Q: The target is a SnoaL-like polyketide cyclase from Actinoplanes.

Target sequence: MDATEIARAWFAMCRTGDEQRLADLVTDDFVAHGPGGSGDRAAFTTWLRWYPAAFADQQPVVEDVIGSGDKVVVRYTIRSTYRGGYLDLPPGGQSVRETGIIIFRLAGEKVAESWFEGNDLEVARQIGGRIIPA

Starting nanobody sequence: EVQVVESGGGLVQPGGSLRLSCAASGFTSSLSYFAWGWYRQAPGNQHERVAIITSGGSTYYPDSVKGRFTISRDNAKNTGYLQMNSLKSEDTAVYYCATIAPSGRFSLKFYWGQGTQVTVSS

In silico complex, binder last:
């Protein structure tokens, strides 16, 4: 799979929450890294089940794809509808614009690791969250 | 404050059973979308995941404990459990509970307990 095909498969997986798509795309020893910590493939299925339930009607746009060695970098925007289940914030049906960068490390034709950084604070604001100083 | 606390460890003879509990408190969000995990570490070894139960109820175990350990959860009590049967000396370790939250896009947050000792010895 080329870098663009990996990005498309990844977002199709996220939109559907389909564990078979995850199994086809990632290695058995896959690890996902994000701002809150890291999880193995089994732990990541919890996120995969949750995400499309919380953020429905996902419309991803791949803004950039950069390949170098065993790494693929994807910069993206996803528009979706908030259906509840995040930060204890009630479902308001808000239109959400998510942006981020994911780095994939490949092992053969599959993704072995991912690193995510994104606009989680701005997403929280869009769904009714407020930042309160400690 | 957020707390995750294990209990139920102790000394047990080979072939015996223990049930570990993991109580989560101080979370402002519902834990219904969280997974629960149990991990262990013996001296000189890496952490080993021994069980995960997902928010949907699916369970995962390594071959070393499959058939002997059972993870479960009680969402009403914000509690996870690990039933350990047919214990072997190789199961001796500190056992750690984690609650595992979706923390944004493609991201997980682990909330770890402090660990409980399990010793399997004659």
């Amino acid at each position: 799979m080329d870098a663009t095909e990996i990005a498309r498969a990844w977002f199709a997986m996220c939109r559907t929450g389909d564990e078979q798509r995850l199994a086809d795309l990632v290695t058995d020893d896959f690890v996902a890294h994000g701002p809150g910590g890291s999880g193995d493939r089994a732990a990541f299925t919890t996120w995969l089940r949750w995400y499309p339930a919380a953020f429905a009607d996902q419309q991803p746009v791949v803004e950039d794809v950069i390949g170098s060695g065993d790494k693929v970098v994807v910069r993206y925007t996803i528009r979706s509808t908030y259906r509840g289940g995040y930060l204890d914030l009630p479902p308001g049906g808000q239109s959400v614009r998510e942006t981020g960068i994911i780095i994939f490390r490949l092992a053969g034709e599959k993704v072995a690791e991912s690193w995510f950084e994104g606009n989680d604070l701005e997403v929280a604001r869009q769904i009714g969250g407020r930042i309160i100083p400690a | 404050e957020v707390q995750v606390v294990e209990s139920g460890g102790g000394l047990v003879q080979p072939g015996g059973s223990l049930r570990l509990s993991c109580a989560a408190s101080g979370f402002t969000s519902s834990l219904s979308y969280f997974a629960w995990g149990w991990y262990r570490q013996a001296p000189g070894n890496q952490h080993e995941r021994v069980a995960i139960i997902t928010s949907g109820g699916s369970t995962y175990y390594p071959d070393s404990v499959k058939g002997r350990f059972t993870i479960s959860r009680d969402n009403a009590k914000n509690t996870g459990y690990l039933q350990m049967n047919s214990l072997k000396s190789e199961d001796t370790a500190v056992y750690y509970c984690a609650t595992i939250a979706p923390s944004g896009r493609f991201s997980l947050k682990f909330y770890w307990g402090q660990g409980t000792q399990v010793t399997v010895s004659s």

All structures and binding effects discussed here are inferred by computation, not measured.

What does the first edit, binder Ile100 to Thr, do?

A: This CDR3 residue has no assignable contacts, because the starting nanobody has no reliable placement on the target. The edit ranks worse and is dropped. Placement stays uncertain, so contacts offer no explanation.

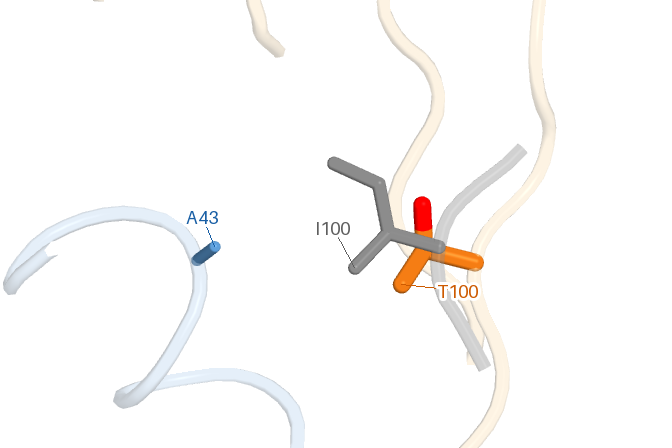
Ile100 to Thr near target Ala43, with the old side chain gray, the new one orange and target residues blue. Only one of the repeated predictions is pictured each time, with dashes for its possible hydrogen bonds; the text counts only contacts that most of the models share.

Q: What about binder Arg105 to Val in CDR3?

A: Arg105's partners are likewise unknown. The edit is predicted to be harmless but no help. The nanobody still cannot be placed reliably, and the parent sequence stays.

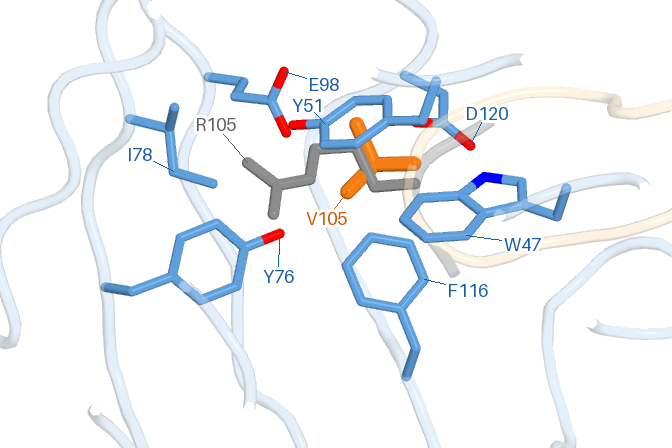
Arg105 to Val, with target Trp47, Glu98, Phe116 and Asp120.

Q: And binder Ile52 to Val in CDR2?

A: Ile52 has no dependable contacts to compare. The ranking hardly moves. The smaller valine finds no consistent partner, and isoleucine stays.

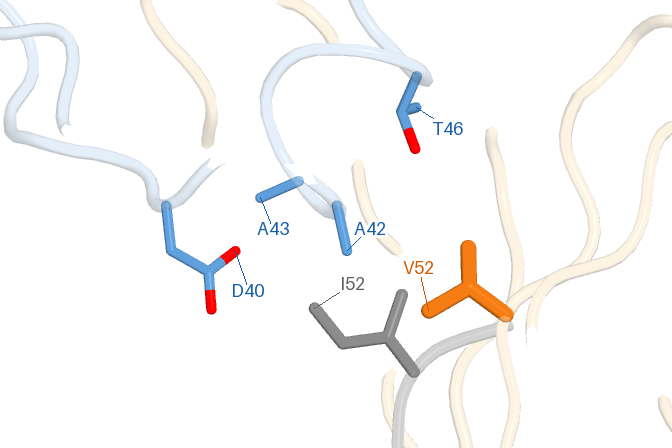
Ile52 to Val, with target Asp40, Ala42, Ala43 and Thr46.

Q: How do binder Ser30 to Asn and Gly104 to Leu fare together?

A: Neither original residue, in CDR1 and CDR3 respectively, has known contacts. The pair ranks about level and is not kept. Asn30 makes no steady contact. Leu104 lies against target Tyr51, Phe55, Tyr86, Glu98, Asp120 and Val123, and its backbone hydrogen-bonds to Trp47, all without a net gain.

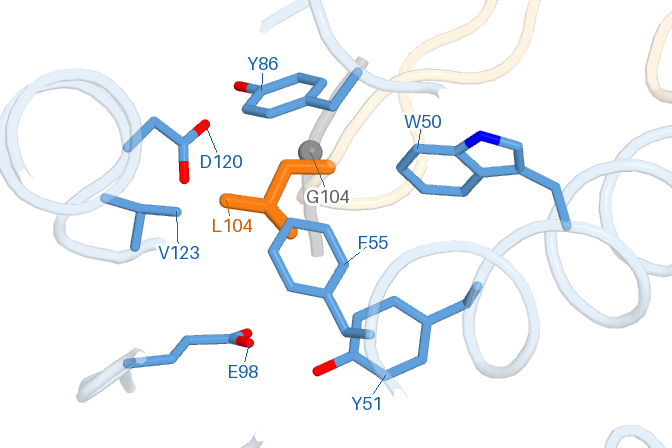
Gly104 to Leu, with target Tyr51, Phe55, Tyr86 and Val123.

Q: What of binder Phe106 to Thr with Leu108 to Asp?

A: Both sit in CDR3, their partners still undefined. The pair is predicted to destabilize the complex and is dropped. No trustworthy placement emerges. Losing hydrophobic surface may hurt, but neither edit can be singled out.

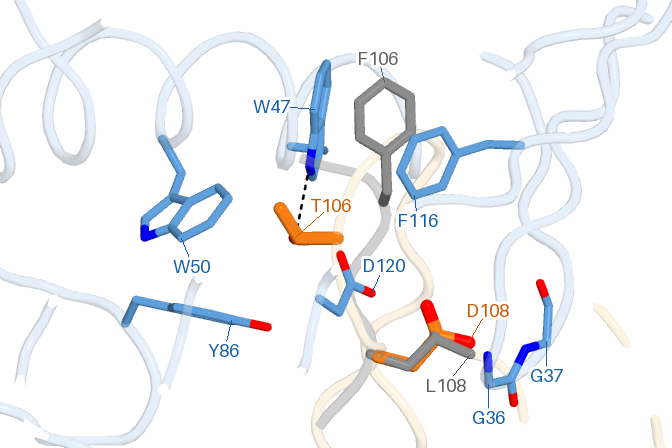
Phe106 to Thr and Leu108 to Asp near target Gly37, Trp47 and Phe116, with the old binder overlaid on the new pose.

Q: What happens with binder Arg105 to Leu?

A: Arg105 still has no assignable contacts. The variant ranks better and becomes the parent sequence. Leu105 rests against target Glu98, Phe116 and Asp120, with a backbone hydrogen bond to Asp120. Valine also removes the charge yet gains nothing, so leucine's longer hydrophobic reach probably matters.

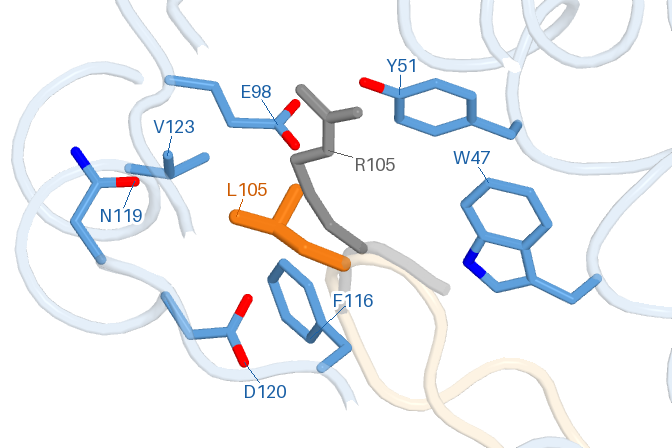
Arg105 to Leu, with target Glu98, Phe116 and Asp120.

Q: And binder Gly56 to Tyr?

A: This CDR2 glycine grazes target Arg49. Predicted stability is essentially unchanged, so glycine stays. Tyr56 leans on that arginine, and binder Gly104 gains a backbone hydrogen bond to target Tyr86, but these additions seem to count for little.

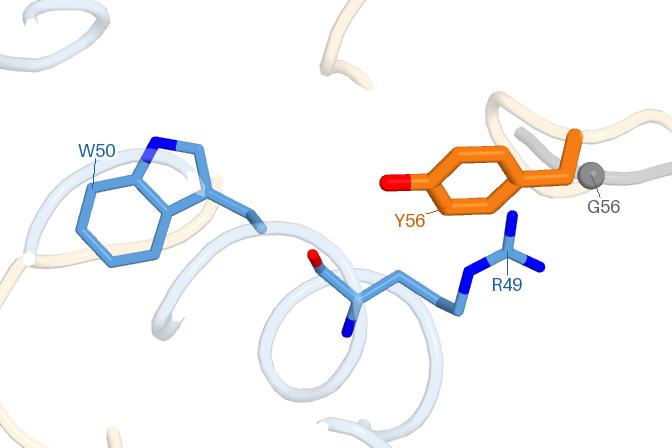
Gly56 to Tyr, with target Arg49 and Trp50.

Q: This round pairs binder Ser29 to Phe with Ser103 to Tyr. What follows?

A: Ser29 in CDR1 brushes target Asp88, and Ser103 in CDR3 brushes target Tyr86. The pair is predicted to be helpful, and both edits are carried forward. Phe29 packs against target Asp88 and Tyr103 against Pro35 and Gly36, while binder Gly104 gains the backbone bond to target Tyr86. Aromatic rings plausibly cover these surfaces better than serines, though their separate contributions are unknown.

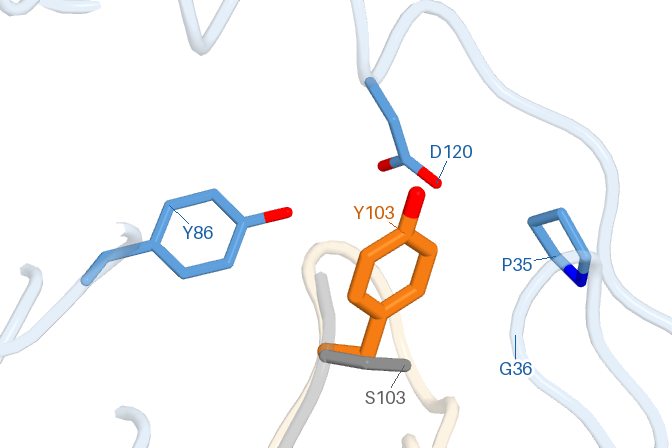
Ser103 to Tyr, with target Pro35, Gly36 and Tyr86.

Q: What does binder Phe106 to Gly do?

A: Phe106 sits among target Trp10, Phe11, Cys14, Trp47, Tyr76, Ile102 and Phe116, a hydrophobic pocket. The edit is predicted to stabilize the complex and joins the parent sequence.

Gly106 only skims target Trp47 and Phe116, and the bond to Tyr86 disappears. However, binder Leu105, Ser107 and Leu108 gain packing against target Phe55, Pro35 and Thr46, respectively. Glycine's flexibility may let the loop settle in a way that outweighs filling the pocket.

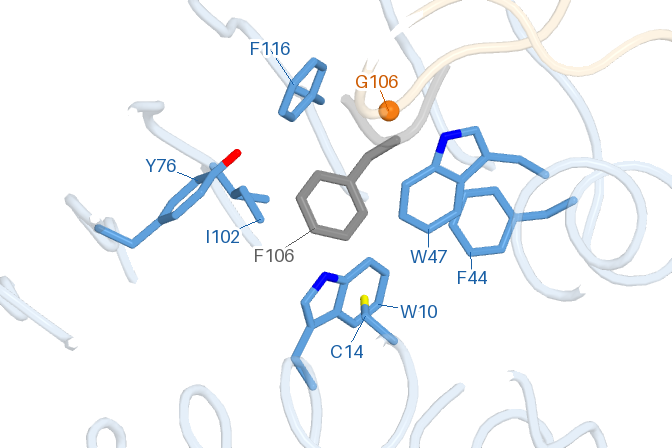
Phe106 to Gly, with target Trp10, Trp47, Tyr76 and Phe116.

Q: How about binder Tyr60 to Thr?

A: Tyr60, in CDR2, lies against target Ala42. The variant ranks far worse and is dropped. Threonine still reaches Ala42, but binder Ser107 loses its packing against target Pro35. The ring may help orient the nanobody, although the contacts do not explain so large a loss.

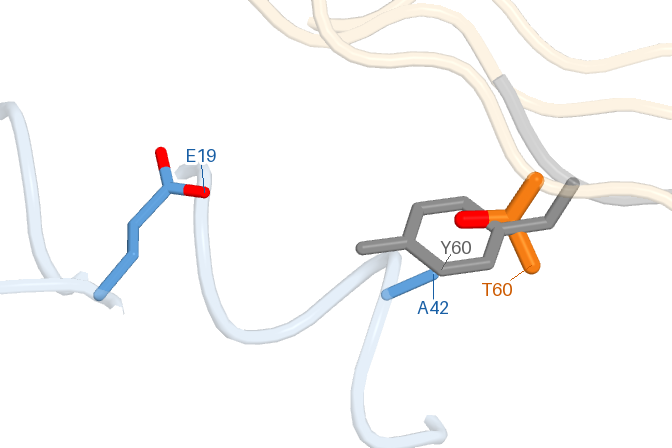
Tyr60 to Thr, with target Glu19 and Ala42.

Q: And binder Ser107 to Gly?

A: This CDR3 serine contacts target Gly34 and Pro35 and hydrogen-bonds to the Gly36 backbone. The edit is predicted to be harmless, with no gain, and is not kept. Gly107 only grazes target Gly34, Pro35 and Trp47, while binder Thr28 gains a hydrogen bond to target Asp88. Serine's contacts appear dispensable or compensated.

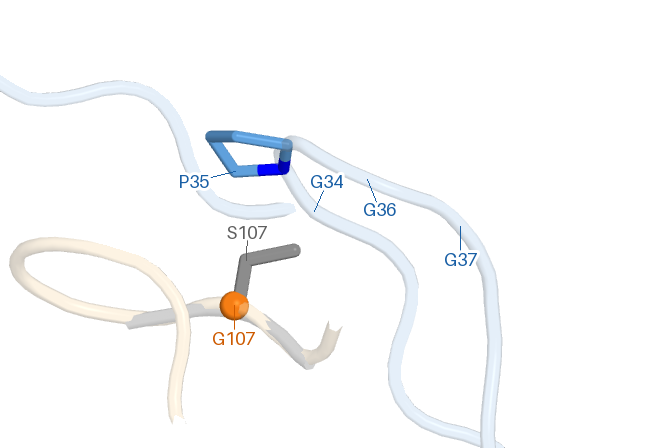
Ser107 to Gly, with target Gly34, Pro35, Gly36 and Gly37.

Q: What comes of binder Gly104 to Arg?

A: Gly104's backbone hydrogen-bonds to target Trp47. The edit is predicted to destabilize the complex greatly, so glycine stays. Arg104 forms salt bridges with target Glu98 and Asp120, hydrogen-bonds to Asn119 and touches Val123. Its neighbours rearrange: binder Tyr103 and Leu108 gain contacts, but Ile100 loses target Ala43, and binder Leu105 loses target Phe55 and its bond to Asp120.

Leucine at 104 is tolerated in the earlier pair, so bulk alone may not explain this. Arginine more likely competes for the surface that holds Leu105.

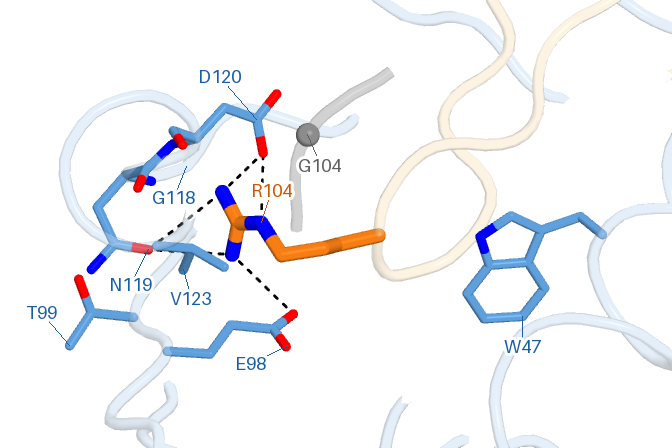
Gly104 to Arg near target Glu98, Asn119 and Asp120, with the old binder overlaid on the new pose.

Q: What about binder Tyr33 to Ile?

A: In CDR1, Tyr33 packs against target Arg49, Trp50 and Ala53. This edit is predicted to be very harmful and is discarded. Isoleucine makes only glancing contact with target Thr46, Trp50 and Gly85. Binder Phe110 gains target Ser38, but binder Ser107 and Leu108 lose packing against target Pro35 and Thr46. A flat ring probably suits the arginine and tryptophan better than a short, branched chain.

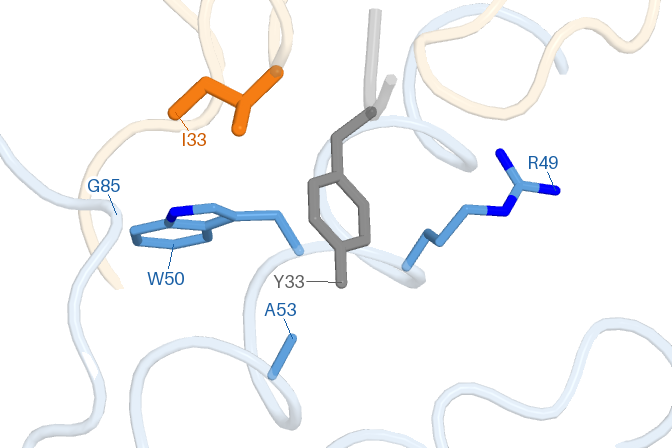
Tyr33 to Ile, with target Arg49, Trp50, Ala53 and Gly85.

Q: How does binder Lys109 to Asp fare?

A: Lys109, in CDR3, scarcely reaches target Gly36. The variant ranks much worse, and lysine stays. The nanobody no longer has a reliable placement. That faint contact cannot explain the loss; the charge reversal might disturb the loop or repel this acidic target.

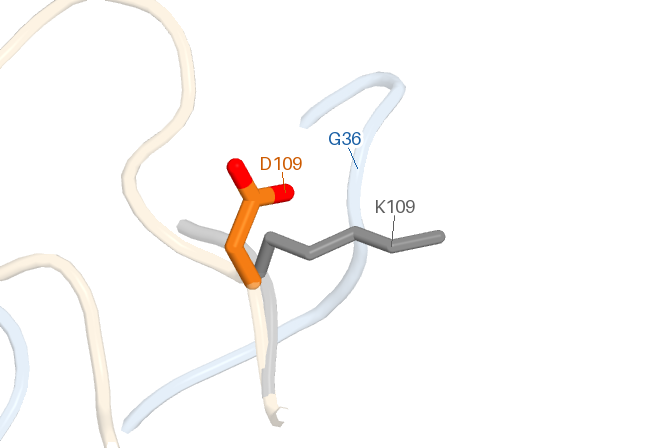
Lys109 to Asp near target Gly36, with the variant overlaid on the parent sequence's pose.

Q: And a round combining binder Thr28 to Arg with Ser107 to Ile?

A: Thr28 in CDR1 lightly touches target Asp88, while Ser107 meets target Gly34, Pro35 and Gly36. Together the edits rank far worse, and neither is kept. Arg28 forms a salt bridge with Asp88, and Ile107 retains only Pro35. Binder Tyr103 trades target Pro35 and Gly36 for Leu87, and binder Leu108 loses its backbone bond to target Gly37. Since glycine is tolerated at 107, crowding by isoleucine seems likelier than a missing hydroxyl, though Arg28 could contribute.

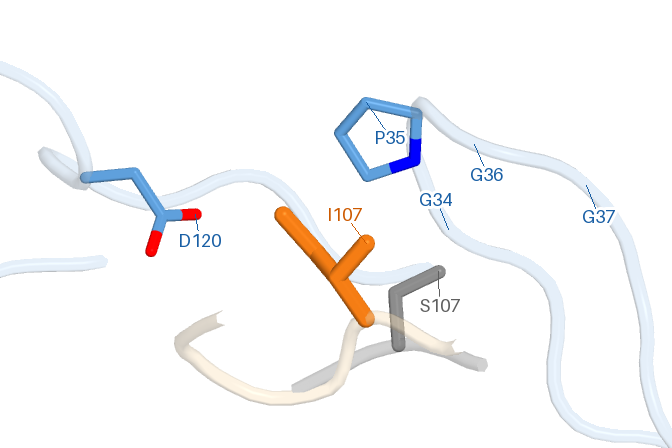
Ser107 to Ile, with target Gly34, Pro35, Gly36 and Gly37.

Q: What do binder Ala35 to Gln and Leu108 to Gln do?

A: Ala35 in CDR1 just reaches target Thr46. Leu108 nestles against target Ala43, Thr46 and Trp47 and pairs backbones with Gly37. The edits are predicted to destabilize the complex severely and are dropped. Placement becomes uncertain. Glutamine may crowd position 35 or be too polar at 108, and this round cannot separate the two.

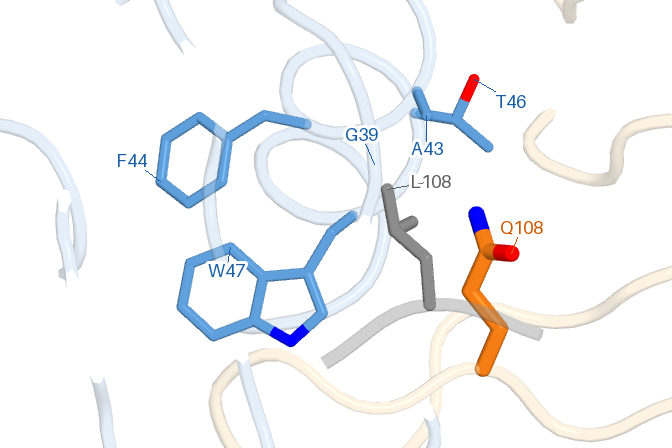
Leu108 to Gln, with target Ala43, Thr46 and Trp47.

Q: Which design ranks best overall?

A: The one carrying binder Ser29 to Phe, Ser103 to Tyr, Arg105 to Leu and Phe106 to Gly. It ranks far better than the start, with moderate confidence in its predicted interface.

Final sequence: EVQVVESGGGLVQPGGSLRLSCAASGFTFSLSYFAWGWYRQAPGNQHERVAIITSGGSTYYPDSVKGRFTISRDNAKNTGYLQMNSLKSEDTAVYYCATIAPYGLGSLKFYWGQGTQVTVSS

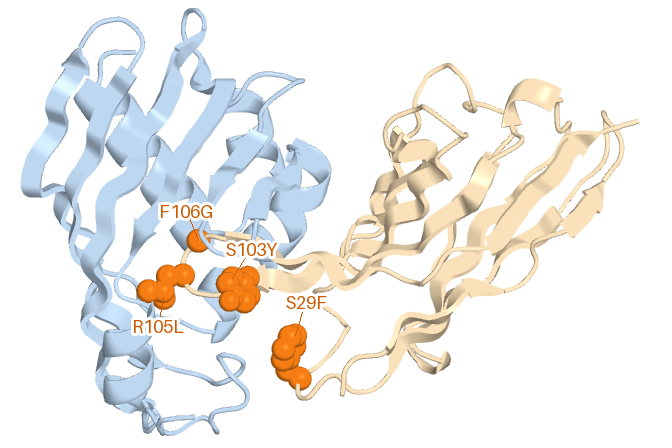
The final complex, with the target pale blue, the binder pale orange and side chains that differ from the start as orange spheres.

Q: What does this target want from a binder?

A: The predictions favor an interface led by CDR3. Binder Leu105 supplies hydrophobic reach toward target Phe55, Phe116 and Val123, beside a flexible glycine at 106. Binder Tyr103 covers target Pro35 and Gly36, and binder Leu108 meets target Ala43, Thr46 and Trp47, though both positions are tested only in pairs, as is Phe29. The backbones of binder residues 104, 105 and 108 hydrogen-bond to target Trp47, Asp120 and Gly37, respectively.

They also favor serine or glycine at binder position 107, and keeping Lys109 and the aromatic Tyr33 and Tyr60. The binder's framework Arg49 adds an untested salt bridge to target Asp40.

They disfavor arginine at 104, aspartate at 109 and, less certainly, bulk at 107 or polar side chains at 108. Preserving the fit of the whole loop appears to matter more than adding a salt bridge or filling a pocket.